# Single swaps in a minibinder against the S1 motif domain of ribonuclease R

## The sequences and the site

The target was the S1 motif domain of ribonuclease R from Chlamydia pneumoniae: NKFLQEQPKTTYHAYIITANHEGLSFVVTEFCHEGFIAAAELPKEYSLKKNALPESIPDKMKPGASIKVTIDSVNLLTQKIVWSIA

The starting design was a minibinder of 91 residues: NNNNDGNTYFIGVRWRDRRTGELESVWYVSDDASRILRRATRKLRSVLGRRDEVEDIRVPVIIVYPDGRPRKMNLSPEEFERMARELLRQQ

In silico complex, binder last:
Amino acid sequence: NKFLQEQPKTTYHAYIITANHEGLSFVVTEFCHEGFIAAAELPKEYSLKKNALPESIPDKMKPGASIKVTIDSVNLLTQKIVWSIA
Amino acid sequence: NNNNDGNTYFIGVRWRDRRTGELESVWYVSDDASRILRRATRKLRSVLGRRDEVEDIRVPVIIVYPDGRPRKMNLSPEEFERMARELLRQQ
Repeated sequence: NKFLQEQPKTTYHAYIITANHEGLSFVVTEFCHEGFIAAAELPKEYSLKKNALPESIPDKMKPGASIKVTIDSVNLLTQKIVWSIA
Repeated sequence: NNNNDGNTYFIGVRWRDRRTGELESVWYVSDDASRILRRATRKLRSVLGRRDEVEDIRVPVIIVYPDGRPRKMNLSPEEFERMARELLRQQ
């Protein structure tokens, strides 16, 4: 558990799986982990309207698009990782 | 072009290093099913050849369809190779 705290500012490479009004899900390439960032925690340029059509999603947010993420915190009791866009 | 089915494929090859116990992985992402299946197969076989150094080999697969819905699988090496053969036959 403590070993994750040794890398709080490390930037990880990730690929977007899906993006919608609830948030952004992705896979982190450096280790086997899917991450999620809620819409309220995303920069405003990552906002999507409810019921946005797939073709209206910006290219930078489409499935397969690359992003960089950082670990903001790790809840040691639940082992949940809080991610943010780098 | 015409060979694209509109899906986006995410294929991971994941293993555990026997010495450290750490999970390691590599991910491939492509809209070209044939290309990504061949690349992932090549990497998987490379990892399988290192059985003295690795364990717990898995192949997570995510397919995102044109409507944006994902389908997720966590395959064994044998399951992945079977799936890859079937998908390539359908091309």

The site on the target lay mainly on strands, taking in the run from Y15 to A19 together with V27, V28, E34 and G64. Loops supplied T29, F31, C32, I57 and P63, and a helix supplied P54.

The starting binder met this surface with four strands. From the first, F10 lay against target Y15, I16, I17, P63 and G64, while T8 touched target P63 and R14 touched target C32. The second set W27 against target V27 and V29 against target Y15. On the third, I62 and V64 both rested on target I17, with V64 also reaching target P63. The fourth placed P70 on target T18 and K72 in a salt bridge with target E34.

All structures here were models, and computation, not experiment, decided whether a swap strengthened, weakened or maintained binding. Each step made one swap in the incumbent, the best design up to that point.

## Step 1: V29F

The first swap put phenylalanine in place of V29, which sat on the binder's second strand against target Y15. The variant came out far behind the starting design in the prediction and was discarded.

It could not be placed on the target with confidence, so no new contacts could be assigned. A large, rigid ring may have been more than the space beside Y15 could hold.

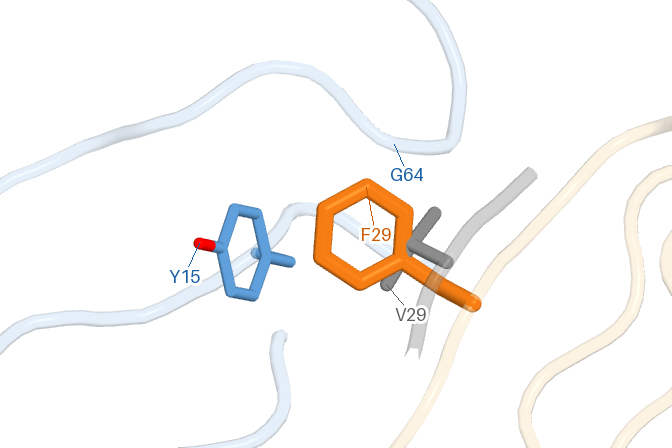
The V29F swap with target Y15 and G64, showing the old side chain in gray, the new one in orange and the target's residues in blue. Only one of the repeated predictions is pictured each time, with dashes for its possible hydrogen bonds; the description keeps to bonds found in a majority of the models.

## Step 2: G68N

G68, on the binder's fourth strand, only grazed target T18. Replacing it with asparagine gave a better predicted binder, which became the incumbent.

N68 rested against target T18 and formed a hydrogen bond to the backbone of target A19, and binder V64 now reached T18 too. Glycine has no side chain to offer, whereas asparagine carries a short amide well suited to pairing with exposed backbone. That bond and the closer fit around T18 probably accounted for the gain.

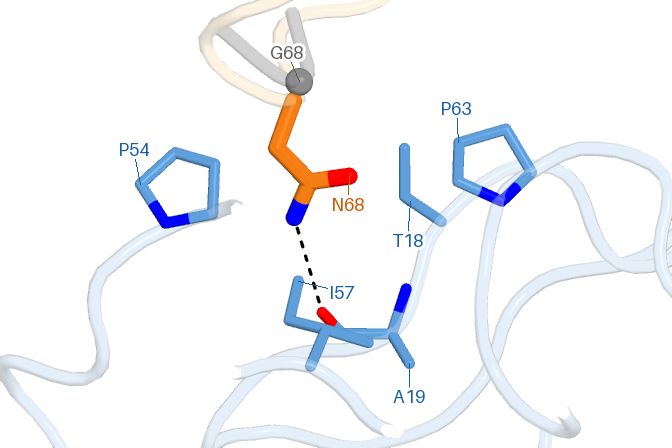
The G68N swap with target T18, A19, P54, I57 and P63.

## Step 3: V29F

Phenylalanine was tried at position 29 again, now in the design carrying N68, where the valine touched target Y15 and G64. The result was a much poorer predicted binder, and the valine stayed.

This time there was a pose to inspect. F29 touched the same target residues, and binder N68 picked up target I57, but binder F10 lost target Y15 and binder W27 lost target T29. The ring seemed to keep its own contacts at its neighbours' expense, so both attempts were consistent with crowding.

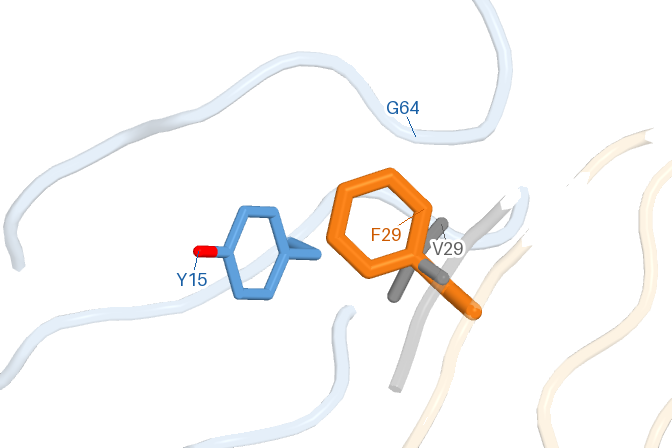
The V29F swap in the N68 design, with target Y15 and G64.

## Step 4: D67L

D67, in a binder loop, made only glancing contact with target P54. With leucine there, the design fell behind the incumbent in the prediction and was set aside.

L67 found no lasting partner on the target. Although binder P70 gained target I17, binder V64 and N68 both came away from target T18, and the hydrogen bond to the A19 backbone disappeared. A hydrophobic side chain in this loop may have shifted the adjoining strand, undoing what N68 had brought.

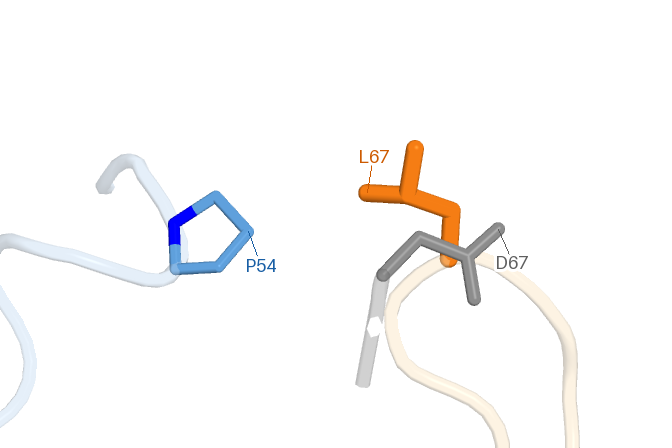
The D67L swap with target P54.

## Step 5: P60R

Arginine replaced P60, a residue on the binder's third strand with no consistent target contact. This design came out ahead in the prediction and took over as incumbent, carrying P60R/G68N.

R60 formed a salt bridge with target E34, which already paired with binder K72. The long, positive side chain could reach a carboxylate that proline could not, the likeliest source of the gain. Removing proline, which lacks a backbone amide hydrogen, may also have suited the strand.

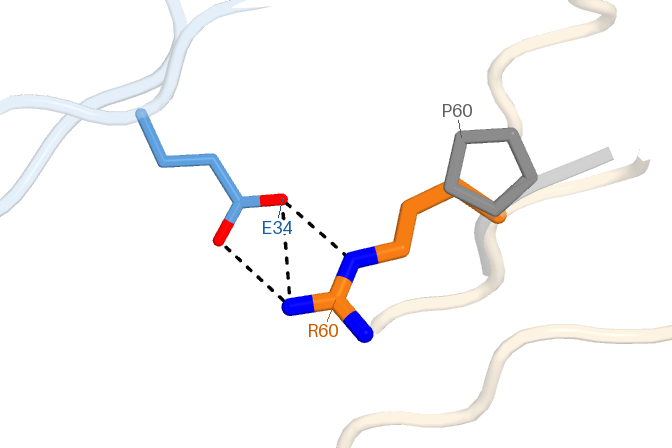
The P60R swap with target E34.

## Step 6: V64M

Binder V64, nestled against target I17, T18 and P63 from the third strand, was changed to methionine. The prediction put the variant far behind, so V64 was retained.

M64 touched the same residues. Binder N68 gained a hydrogen bond to target T18, while binder P70 lost its contact there. These modest changes did not explain so large a drop, though a long, flexible side chain may have fitted less snugly than compact valine, whose branched shape also favors strands.

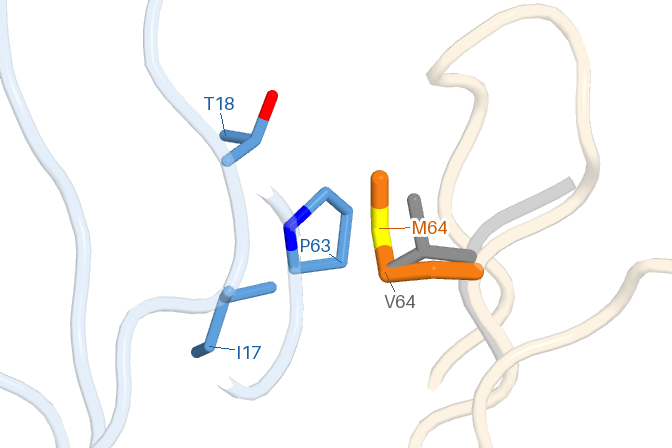
The V64M swap with target I17, T18 and P63.

## Step 7: N68T

In the incumbent, binder N68 bonded to the backbone of target A19 and lay against target I57. Threonine in its place made a far poorer predicted binder, and asparagine was kept.

T68 held no stable contact with the target, and binder V64 lost target T18. Polarity alone was evidently not enough. Threonine is shorter and branches close to the backbone, so it probably could not make the bond that asparagine made, just as glycine had not.

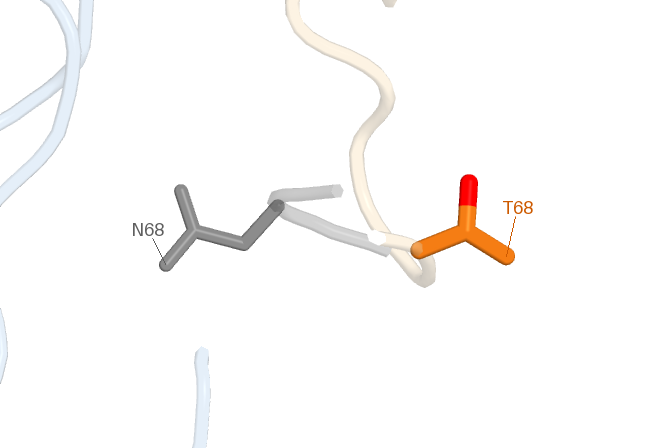
The N68T swap, with the earlier binder laid onto the new pose.

## Step 8: K72D

K72, on the binder's fourth strand, formed a salt bridge with target E34 and was swapped for aspartate. The variant came out behind in the prediction, leaving the incumbent in place.

D72 brought a negative charge close to that of E34. Trading an attraction for a likely repulsion was the simplest explanation.

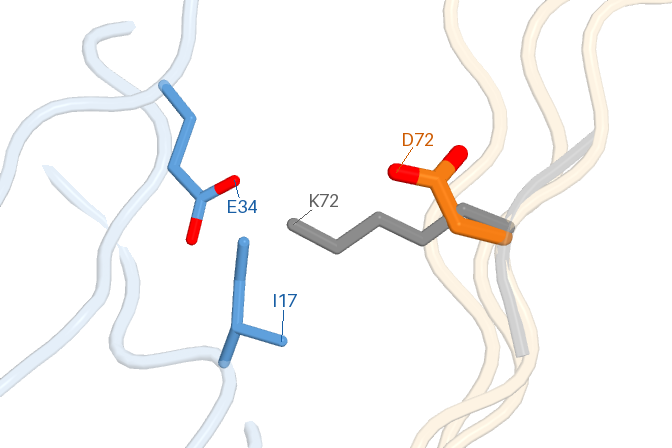
The K72D swap with target I17 and E34.

## Step 9: L23A

L23, on the binder's second strand, just brushed target C32 and was shortened to alanine. Predicted binding was about the same, and the swap was not carried forward.

A23 settled against target C32, and binder N68 gained a contact with target P54, neither to any clear benefit. Leucine's extra bulk apparently contributed little here.

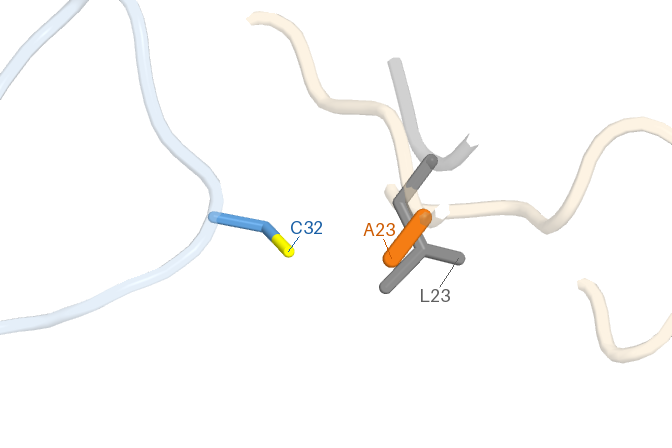
The L23A swap with target C32.

## Step 10: D67E

The binder's loop residue D67, still in marginal contact with target P54, was lengthened to glutamate. The two designs came out roughly level in the prediction, and D67 remained.

E67 likewise only skimmed P54, which binder N68 now also touched. Unlike leucine, glutamate preserved the negative charge and left the bond to target A19 intact. This suggested that a polar, acidic residue suited the loop and that its exact length mattered little.

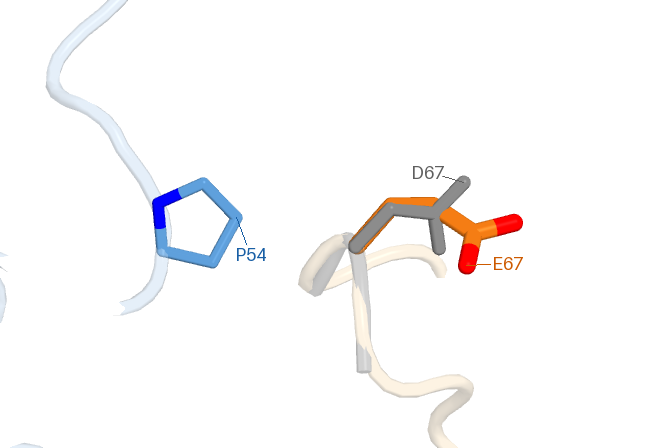
The D67E swap with target P54.

## Step 11: I62P

Proline was substituted for I62, which rested on target I17 from the binder's third strand. The variant was a much poorer predicted binder and was dropped.

No reliable pose emerged. The swap removed a hydrophobic partner for I17, and proline may also have distorted the strand that carried R60 and V64. The two effects could not be separated.

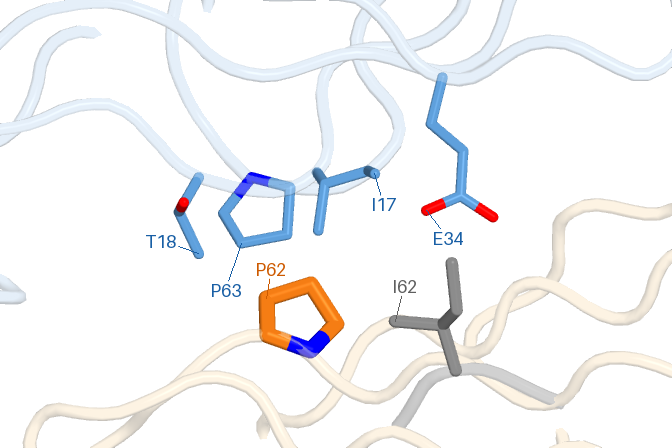
The I62P variant laid onto the earlier design's pose, with target I17, T18, E34 and P63.

## Step 12: E22R

E22, on the binder's second strand, had no regular partner on the target. Reversing its charge with arginine left predicted binding essentially unchanged, and the incumbent stood.

R22 found no partner either. In contrast to position 72, charge seemed to count for little at a position that did not engage the target.

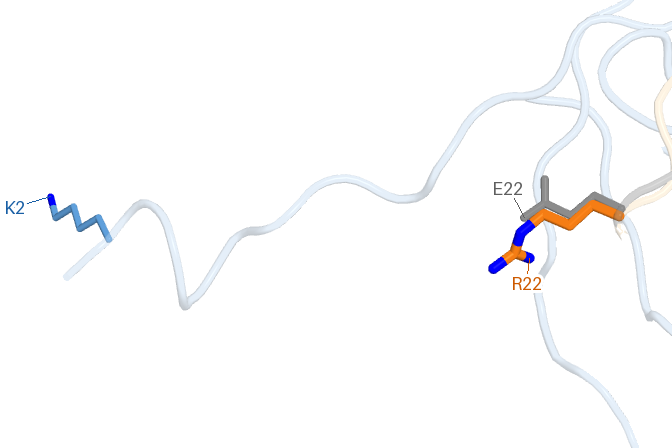
The E22R swap with target K2.

## Step 13: E22Y

The same unengaged binder glutamate was next replaced with tyrosine. The variant came out about even with the incumbent in the prediction and was not adopted.

The ring made no lasting target contact. Binder F10 lost target Y15 without evident cost, which suggested that losing this contact had not been the whole reason for the drop in step 3.

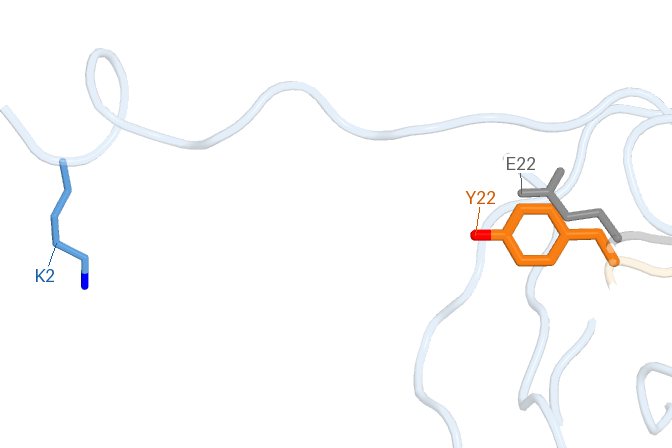
The E22Y swap with target K2.

## Step 14: R60D

Binder R60, salt-bridged to target E34, was exchanged for aspartate. This produced a poorer predicted binder, so the arginine was kept.

D60 had no steady hold on the target, and a new contact between binder N68 and target P54 did not compensate. Since aspartate and proline both lacked the bridge and both trailed arginine, the gain in step 5 probably owed more to the positive side chain than to the removal of proline.

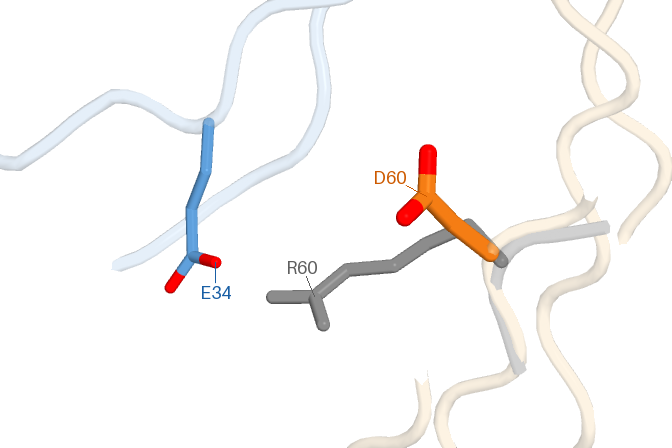
The R60D swap with target E34.

## Step 15: K72E

Glutamate was tried in place of binder K72, the other partner of target E34. The design came out behind in the prediction, and lysine stayed.

Like aspartate, E72 put a negative charge near E34. Acids of both lengths had now fared worse than lysine, pointing to charge rather than reach as the cause.

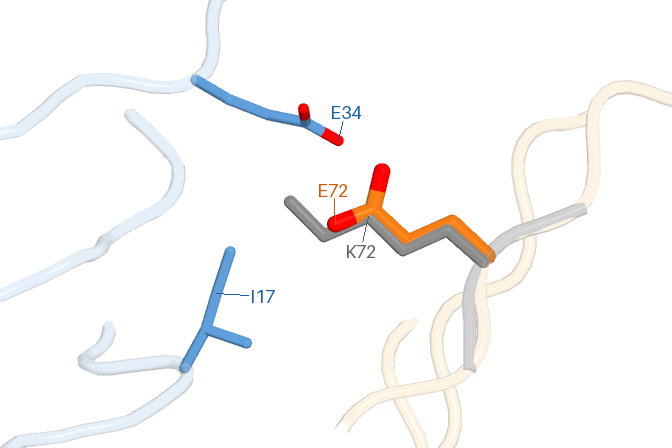
The K72E swap with target I17 and E34.

## Step 16: E22H

Histidine replaced binder E22, which remained without a steady target contact. It was neither a better nor a poorer predicted binder to any clear degree, and the incumbent was unchanged.

H22 did not engage the target. Binder N68 again picked up target P54, a contact that had accompanied several unrelated swaps and seemed to carry little weight.

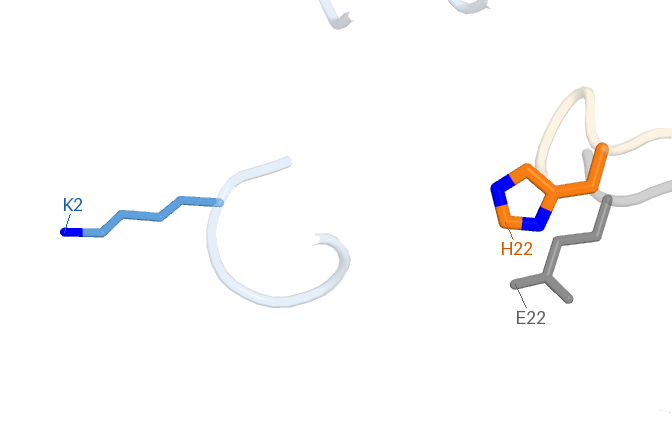
The E22H swap with target K2.

## Step 17: E22L

Leucine was then placed at binder position 22, where glutamate had no settled contact to lose. The prediction showed no appreciable difference, and E22 was retained.

L22 made no persistent target contact, and binder F10 again let go of target Y15. Acidic, basic, aromatic and aliphatic residues had all performed alike here, as expected of a position outside the working interface.

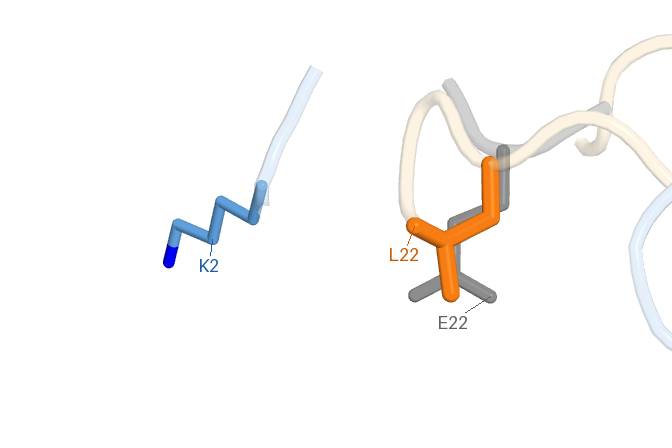
The E22L swap with target K2.

## The final design

The best design overall was P60R/G68N: NNNNDGNTYFIGVRWRDRRTGELESVWYVSDDASRILRRATRKLRSVLGRRDEVEDIRVRVIIVYPDNRPRKMNLSPEEFERMARELLRQQ

It came out far ahead of the starting design in the prediction, with a confidently modelled interface. The original hydrophobic contacts remained, joined by the R60 salt bridge to target E34 and the N68 contacts with target A19 and I57. Binder V64 also reached target T18, and binder S25 lay against target C32.

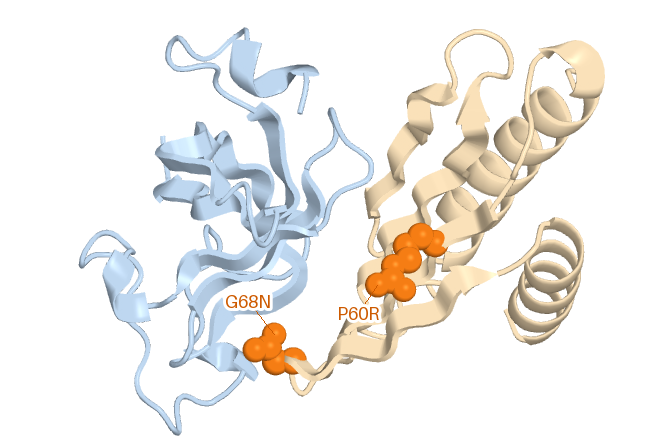
The whole final complex, with the target in pale blue, the binder in pale orange and the side chains that differ from the start as orange spheres.

## What this target wants from a binder

The predictions favored a closely fitted hydrophobic face over target Y15, I17, T18 and P63, with compact valines at binder positions 29 and 64 and isoleucine at 62. Binder F10 spanned much of this patch in the models, although it was never varied. Around that face, they favored positive side chains at binder positions 60 and 72 to meet target E34, and asparagine at 68 to bond with the backbone of target A19.

They disfavored phenylalanine at binder position 29, methionine at 64, proline at 62, threonine at 68, leucine at 67, and acids at 60 or 72. Binder position 22 tolerated every residue tried, 23 accepted alanine and 67 accepted either acid. Both predicted gains came from giving a little-used position a side chain matched to a nearby polar group on the target.